# Side-chain chemistry at an antibody interface with a phage tail protein

A surface made largely of loops and rich in charged side chains poses a chemical problem: a binder must replace the water around polar groups with suitable partners while finding enough nonpolar surface to pack against. The site considered here, on a phage tail protein from Gammaproteobacteria, mixes arginines and acidic residues with proline and valine. The binder is an antibody Fv, with residues numbered sequentially along each chain rather than by an antibody convention.

Target sequence: MAETLPDVPMDREPQITPQASVDTVKFGDGYEQRRPSGINHIKDQASVSWSRLRRHEFDSLFPFLKNRLGVTPFLWTPPGGSAPRKWVCETLSHAQANAVLWRVSATFREVVA

Starting design: VH: DVQLQESGPSLVKPSQTLSLTCSVTGDSVTSDLWSWIRKFPGNRLEYMGYVTSSGRAIYNPSLKSRISITRDTSKNQYYLDLNSVTTEDTATYYCANYYLEYWGQGTLVTVSA VL: DIVLTQSPATLSVTPGNSVSLSCRASQSIGSYLHWYQQKSHESPRLLIKAASTLESGIPSRFSGSGSGTDFTLSINSVETEDFGMYFCQQDYNVHYTFGGGTKLEIK

Backbone model:
């Protein structure tokens, strides 16, 4: 069972972008053939950030994402969504914004199952 | 310009549920996290808990199962319910944002037979 | 819970003089210590965040210092509008707590 993303204060308006997974075959004459890589080849990518985490929230969020990075799906419902969807964290970074606040940035790729 | 205003009864009988409303203007209740704090006679402040942007709540363990913090996005309000009150719950109750930067004016609630 | 002990409980001062208020934490909390002022019949007002960062709109006569367990709020040349209660608050962990307060009073 995929675990749910920790509910800590995410920045407003995460950027959600559809992405197509396409196979491209190139031929010696410069011609290309492009086709879907699979049945559900269009999946969302989300750029998300948390810019105002207190240390205990950072300690909840960052290890969760790092331990799953690139591999283990988790559940998250984007703003305006009605049901949890499955995502994999593709990129992850952090910085200490000031003496008490932490920033985390990530990209999530939607996955089927 | 964010403003918070508490409303609710000023007198509650022991064993009843204390119910308060915080009305938020100048910001959406979904765009921040929102806290309840109380100040007892004798100037002791107690942090009670907060509701997250997703609608989940985090509570002070000393209040355990007596407390509920909820929100209504359509009314732009969030709420405090405190069950089974005693005279020791007499206090001035404040709503505030997550970072405790701006506070409501406070409402005195007296618990008395 | 992290206990914040403020001292003194009451501080009497003649306007124009400088004062220092103490807040001590029961364990190290880094710089996760904030200072609030509350005058009679008013809501708390944030003065200092993160031990030493002055909140926007707060007069420069206020300053904060310290880290770990020992924290100080300093007021240079106290003005009559500064009298009231001062509280420290920590958000190092999810169980946020406040100090017991210091009453700053005239003379």
């Amino acid at each position: 069972m995929a675990e749910t993303l920790p509910d800590v204060p995410m920045d407003r308006e995460p950027q959600i972008t559809p992405q197509a997974s396409v196979d491209t075959v190139k031929f010696g004459d410069g011609y290309e053939q492009r086709r879907p890589s699979g049945i559900n080849h269009i999946k969302d990518q989300a750029s998300v950030s948390w810019s105002r985490l207190r240390r205990h929230e950072f300690d909840s969020l960052f290890p969760f994402l790092k331990n799953r990075l690139g591999v283990t799906p988790f559940l998250w419902t984007p703003p305006g969504g009605s049901a949890p969807r499955k995502w994999v964290c593709e990129t992850l970074s952090h910085a200490q914004a000031n003496a008490v606040l932490w920033r985390v940035s990530a990209t999530f790729r939607e996955v089927v199952a | 310009d964010v403003q918070l205003q508490e409303s609710g009864p000023s007198l509650v009988k022991p064993s009843q549920t204390l119910s308060l409303t915080c009305s938020v203007t100048g910001d959406s209740v979904t765009s921040d996290l929102w806290s309840w704090i109380r100040k007892f006679p004798g100037n002791r402040l107690e942090y009670m808990g907060y509701v997250t942007s997703s609608g989940r709540a985090i509570y002070n363990p000393s209040l355990k199962s007596r407390i509920s913090i909820t929100r209504d996005t359509s009314k732009n309000q969030y709420y405090l319910d405190l069950n089974s009150v005693t005279t020791e719950d007499t206090a001035t109750y404040y709503c505030a944002n997550y970072y405790l930067e701006y506070w409501g004016q406070g409402t005195l609630v007296t618990v008395s037979a | 819970d992290i206990v914040l002990t403020q001292s003194p409980a009451t501080l009497s001062v003649t306007p124009g003089n400088s004062v220092s208020l103490s807040c001590r934490a029961s364990q190290s909390i880094g710089s996760y210590l904030h200072w609030y002022q509350q005058k009679s019949h008013e809501s708390p007002r944030l003065l200092i965040k993160a031990a030493s960062t002055l909140e926007s709109g707060i007069p420069s006569r206020f300053s904060g210092s310290g880290s770990g367990t020992d924290f100080t709020l300093s007021i240079n040349s106290v003005e009559t509008e500064d009298f009231g209660m001062y509280f420290c608050q920590q958000d190092y962990n999810v169980h946020y707590t406040f100090g017991g307060g210091t009453k700053l009073e005239i003379k």

All structures and binding effects described here are computed predictions, not measurements. Each step makes a swap in the best design so far and is compared with that design.

## 1. Heavy S54A

In the heavy S54A variant, the interaction with the target is predicted to be preserved. Heavy Ser54, in CDR-H2, forms a hydrogen bond with target Asp7, whereas alanine has no hydroxyl and only grazes that residue. The bond appears dispensable, perhaps because heavy Thr52 and Arg56 also engage Asp7 in the starting design. The swap is not kept.

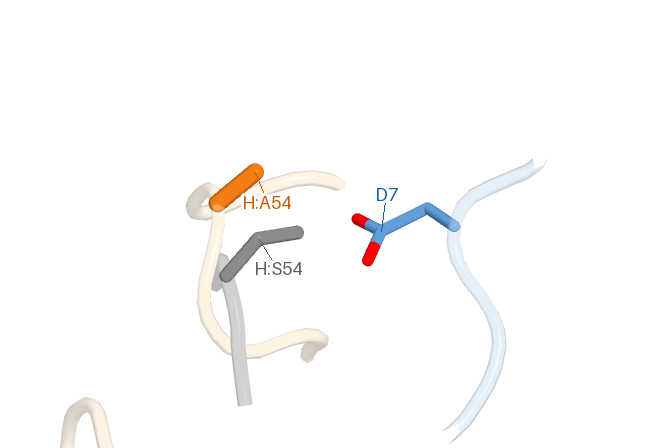
Heavy S54A beside target Asp7, with the old side chain in gray, the new one in orange and target residues in blue. Dashes in these pictures mark polar contacts in a single prediction; a bond that most other predictions lack is treated as absent in the text.

## 2. Light Y32L

The light Y32L variant is predicted to lose affinity. Light Tyr32, in CDR-L1, lies against target Arg55 and Val100 and hydrogen-bonds to the Val100 backbone. With leucine, the complex cannot be modelled with confidence, so there are no reliable new contacts to compare. Leucine may fit this spot poorly, and tyrosine stays.

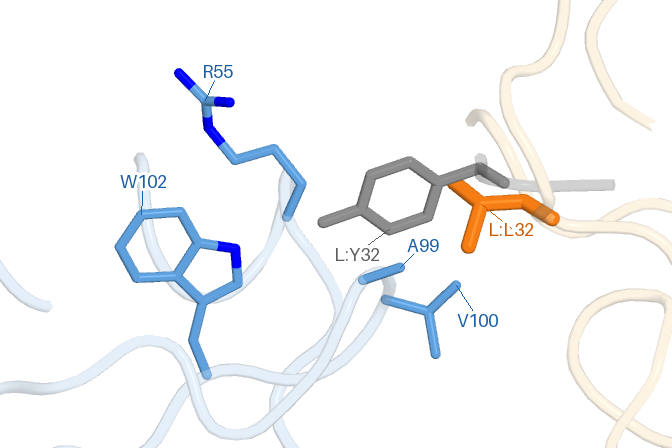
Light Y32L with target Arg55, Ala99, Val100 and Trp102.

## 3. Light Y32F

Computed against the best design so far, light Y32F is strongly negative for binding. Phenylalanine retains the ring but lacks the hydroxyl that bonds to the target Val100 backbone, and again no dependable pose emerges. One possibility is that a ring this large is costly beside backbone polar groups unless it can bond to them. The swap is dropped.

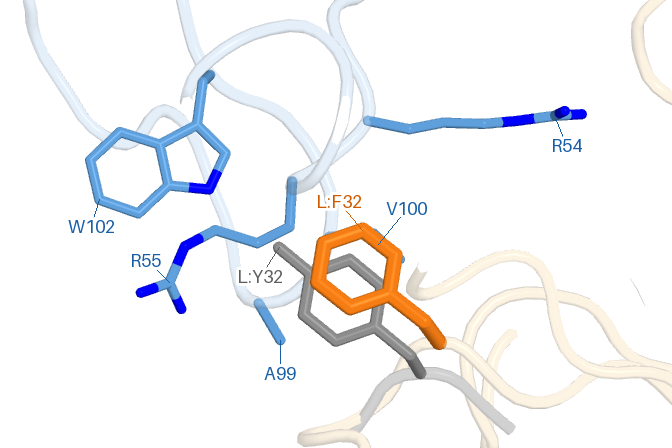
Light Y32F with target Arg54, Arg55, Ala99, Val100 and Trp102.

## 4. Heavy Y98F

With heavy Y98F present, the binder's hold on the target is expected to loosen. Heavy Tyr98, in CDR-H3, rests against target Pro9 and Glu57 and donates a hydrogen bond to the latter. The variant's placement is uncertain, but removing the hydroxyl plausibly leaves the carboxylate next to a ring that cannot satisfy it. Tyrosine is retained.

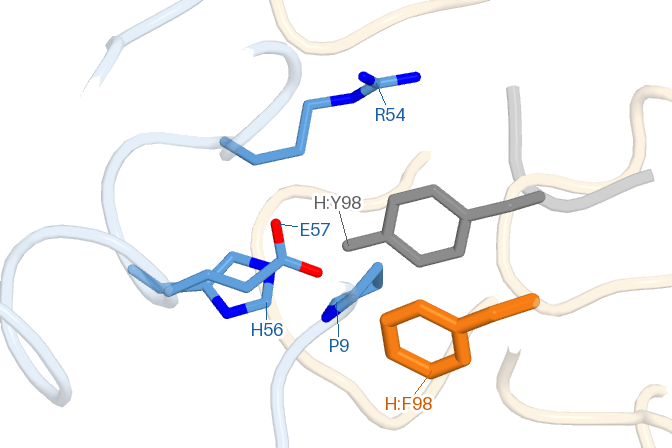
Heavy Y98F with target Pro9, Arg54, His56 and Glu57.

## 5. Heavy Y98K

If heavy Y98K is made, the best design so far is predicted to be matched as a binder. Lysine gives up the packing on target Pro9 but forms a salt bridge with Glu57, and the backbone of light Tyr92 gains a hydrogen bond to target His56. Together with step 4, this suggests that a polar partner for Glu57 matters more here than an aromatic ring. With no net gain, the swap is not adopted.

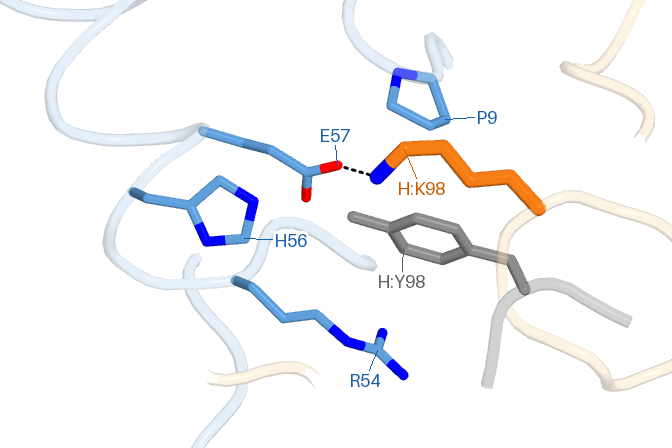
Heavy Y98K with target Pro9, Arg54, His56 and Glu57.

## 6. Light Y32I

When light Y32I is applied, predicted binding persists essentially unchanged. Isoleucine makes no consistent contact with the target, losing tyrosine's interactions with Arg55 and Val100, while heavy Tyr98 picks up a hydrogen bond to target Arg54. Neither the ring nor the hydroxyl is therefore indispensable, although the contacts do not explain why isoleucine is tolerated and leucine is not. The starting design remains the best so far.

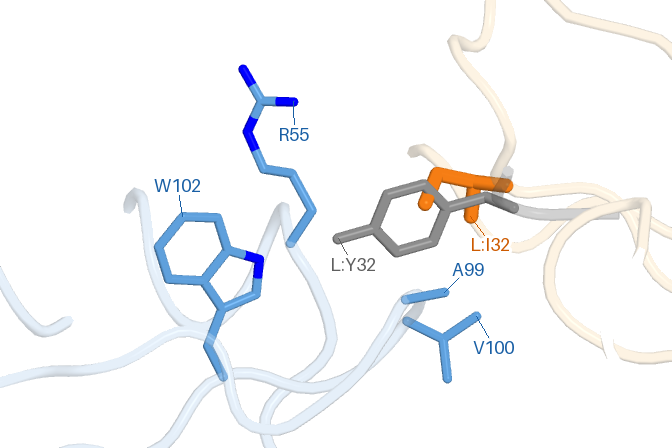
Light Y32I with target Arg55, Ala99, Val100 and Trp102.

## 7. Heavy L33A

In the heavy L33A variant, the modelled interaction with the target is weakened. Heavy Leu33, in CDR-H1, sits against the nonpolar ring of target Pro9. The alanine variant yields no trustworthy pose, but a lone methyl group is probably too short to maintain that packing. The swap is discarded.

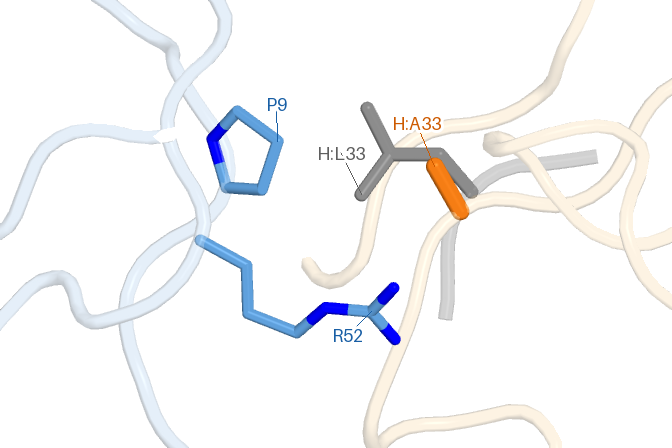
Heavy L33A with target Pro9 and Arg52.

## 8. Heavy S54R

The heavy S54R variant is predicted to keep its affinity. Where serine hydrogen-bonds to target Asp7, arginine lies along it, forms a salt bridge and reaches the backbone of target Leu5. Hydrogen bonds also appear from the heavy Ser31 backbone to target Arg12 and from heavy Tyr98 to target Arg54. These additions bring no net benefit, possibly because desolvating and ordering a long charged side chain offsets them. Serine stays.

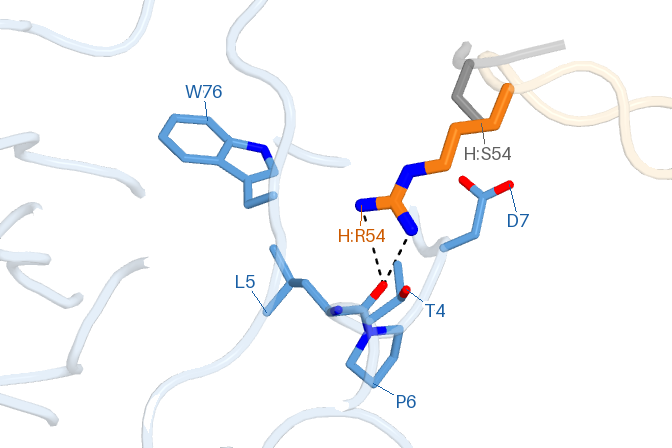
Heavy S54R with target Thr4, Leu5, Pro6, Asp7 and Trp76.

## 9. Light S31G

Relative to the best design so far, light S31G is computed to be neutral for binding. Light Ser31, in CDR-L1, only brushes target Ala99 and Val100, and glycine is left with marginal contact to Val100. The bond from heavy Tyr98 to target Arg54 appears again. This peripheral side chain seems to contribute little, and the swap is not carried forward.

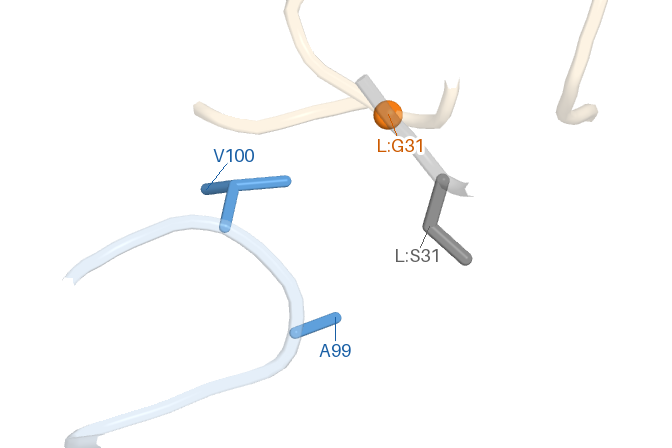
Light S31G with target Ala99 and Val100.

## 10. Light D91R

Once light D91R is present, the binder's hold is predicted to loosen greatly. Light Asp91, in CDR-L3, packs against target Arg54 and forms a salt bridge with it. No credible pose is found for the variant. The likely cause is that a complementary pair gives way to like charges, with added bulk perhaps compounding the repulsion. Aspartate is retained.

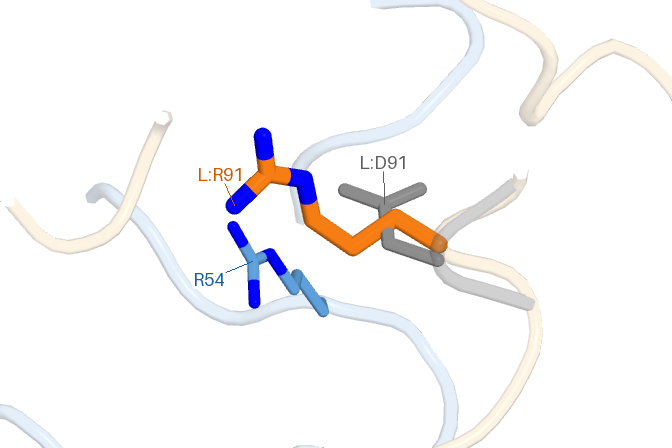
Light D91R beside target Arg54, with the variant laid onto the earlier design's pose.

## 11. Heavy R56N

If heavy R56N is made, the best design so far is expected to be outperformed. Heavy Arg56, in CDR-H2, forms a salt bridge with target Asp7, which asparagine scarcely reaches in this model. Heavy Tyr98 gains its bond to target Arg54, but that also occurs in neutral steps, so the contacts do not account for the improvement. A short, uncharged side chain may be less costly to bring against an arginine-rich site. This variant becomes the best design so far.

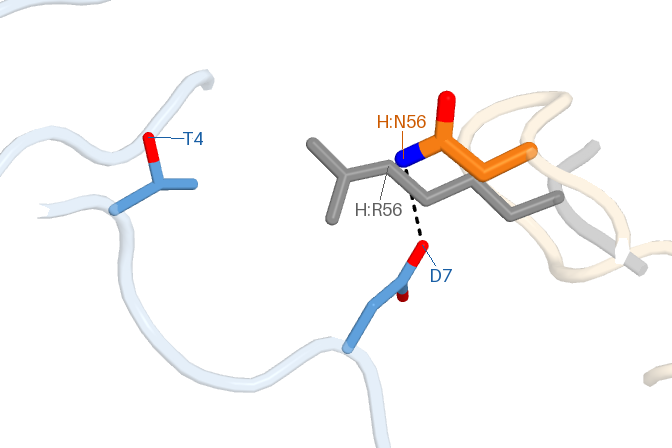
Heavy R56N with target Thr4 and Asp7.

## 12. Light Y92W

With light Y92W applied, the computed binding should remain about the same. Light Tyr92, in CDR-L3, makes only glancing contact with target His56, while tryptophan settles against target Arg55. Indole rings often pair well with arginine, but this contact apparently adds little. The design continues with heavy R56N alone.

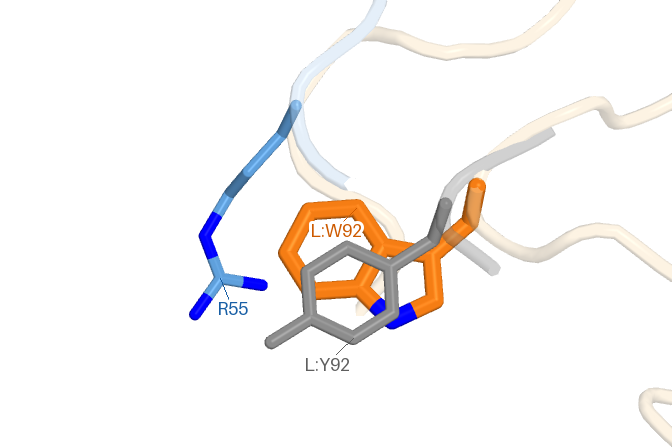
Light Y92W beside target Arg55.

## 13. Light V94P

In the light V94P variant, the interaction is predicted to be strengthened. Valine and proline at this CDR-L3 position both pack against target His56, so no new partner explains the gain. Proline restricts the backbone and may hold the loop in a shape suited to binding. The swap is carried forward with heavy R56N.

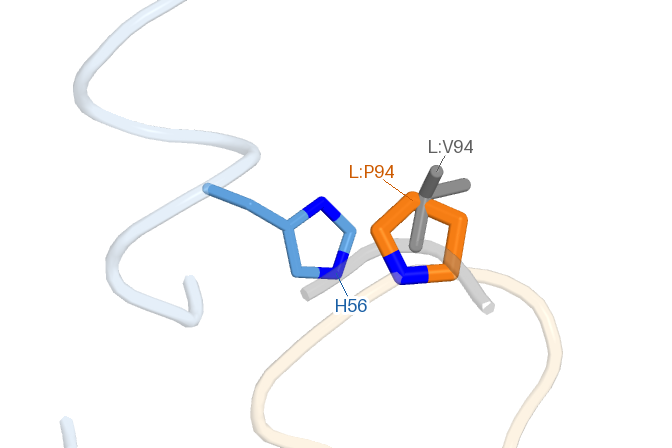
Light V94P beside target His56.

## 14. Heavy L33F

The heavy L33F variant shows a large gain in predicted affinity. Leucine contacts target Pro9, whereas phenylalanine covers both Pro9 and the adjacent Val8. Aromatic faces pack well on proline rings, and the order of alanine, leucine and phenylalanine suggests that this patch rewards greater nonpolar coverage. The swap joins heavy R56N and light V94P.

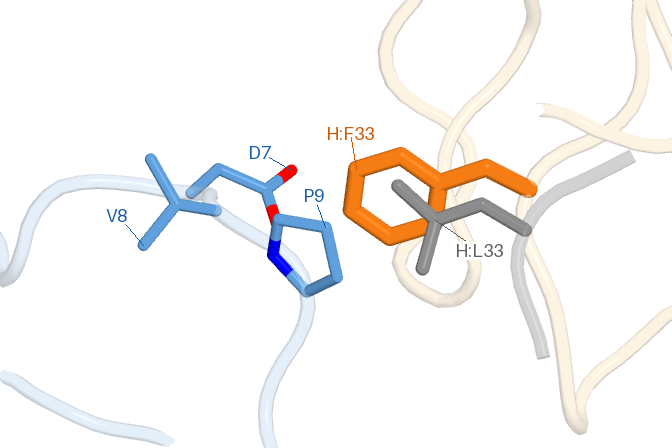
Heavy L33F with target Asp7, Val8 and Pro9.

## 15. Light Y32N

Computed against the best design so far, light Y32N leaves binding roughly level. By this stage, light Tyr32 packs against target Arg54, Arg55 and Val100 and hydrogen-bonds to the backbones of Arg55 and Val100. Asparagine retains only the Val100 packing. As with isoleucine, losing contacts carries little apparent cost, and no simple rule of size or polarity covers all the variants here. The swap is not kept.

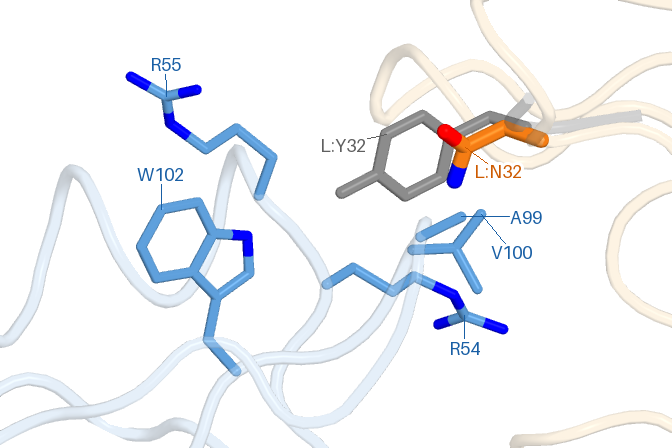
Light Y32N with target Arg54, Arg55, Ala99, Val100 and Trp102.

## The final design and what the target favors

The best design overall carries heavy L33F/R56N and light V94P. It is predicted to bind far better than the starting design, and its interface is modelled with confidence.

Final design: VH: DVQLQESGPSLVKPSQTLSLTCSVTGDSVTSDFWSWIRKFPGNRLEYMGYVTSSGNAIYNPSLKSRISITRDTSKNQYYLDLNSVTTEDTATYYCANYYLEYWGQGTLVTVSA VL: DIVLTQSPATLSVTPGNSVSLSCRASQSIGSYLHWYQQKSHESPRLLIKAASTLESGIPSRFSGSGSGTDFTLSINSVETEDFGMYFCQQDYNPHYTFGGGTKLEIK

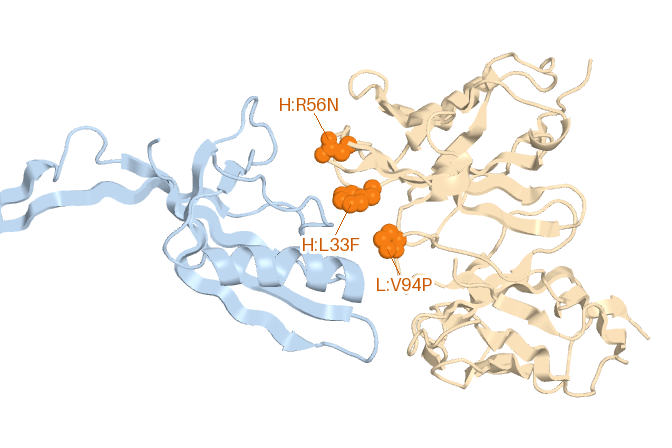
The final complex, with the target in pale blue, the binder in pale orange and side chains that differ from the start as orange spheres.

The predictions favor a large nonpolar side chain at heavy 33 to cover target Val8 and Pro9, with phenylalanine the best of those tried. They also favor an acid at light 91 opposite target Arg54, a hydrogen-bond donor such as tyrosine or lysine at heavy 98 for target Glu57, and proline at light 94 against target His56. Near target Asp7, neutral polar groups appear sufficient: heavy Thr52 and Asn56 both hydrogen-bond to it in the final model.

That model also pairs heavy Asp27 and Asp32 with target Arg12, and heavy Glu101 with target Arg52, while heavy Tyr99 and light Tyr96 flank target Arg54. These binder positions are untested, so their individual importance is unknown. Heavy 54, light 31 and light 92 tolerate the swaps tried without predicted benefit, and light 32 accepts tyrosine, isoleucine or asparagine.

The predictions argue against arginine at light 91, alanine at heavy 33, phenylalanine at heavy 98, and leucine or especially phenylalanine at light 32. They also give no reason to place arginine beside target Asp7 merely to form a salt bridge.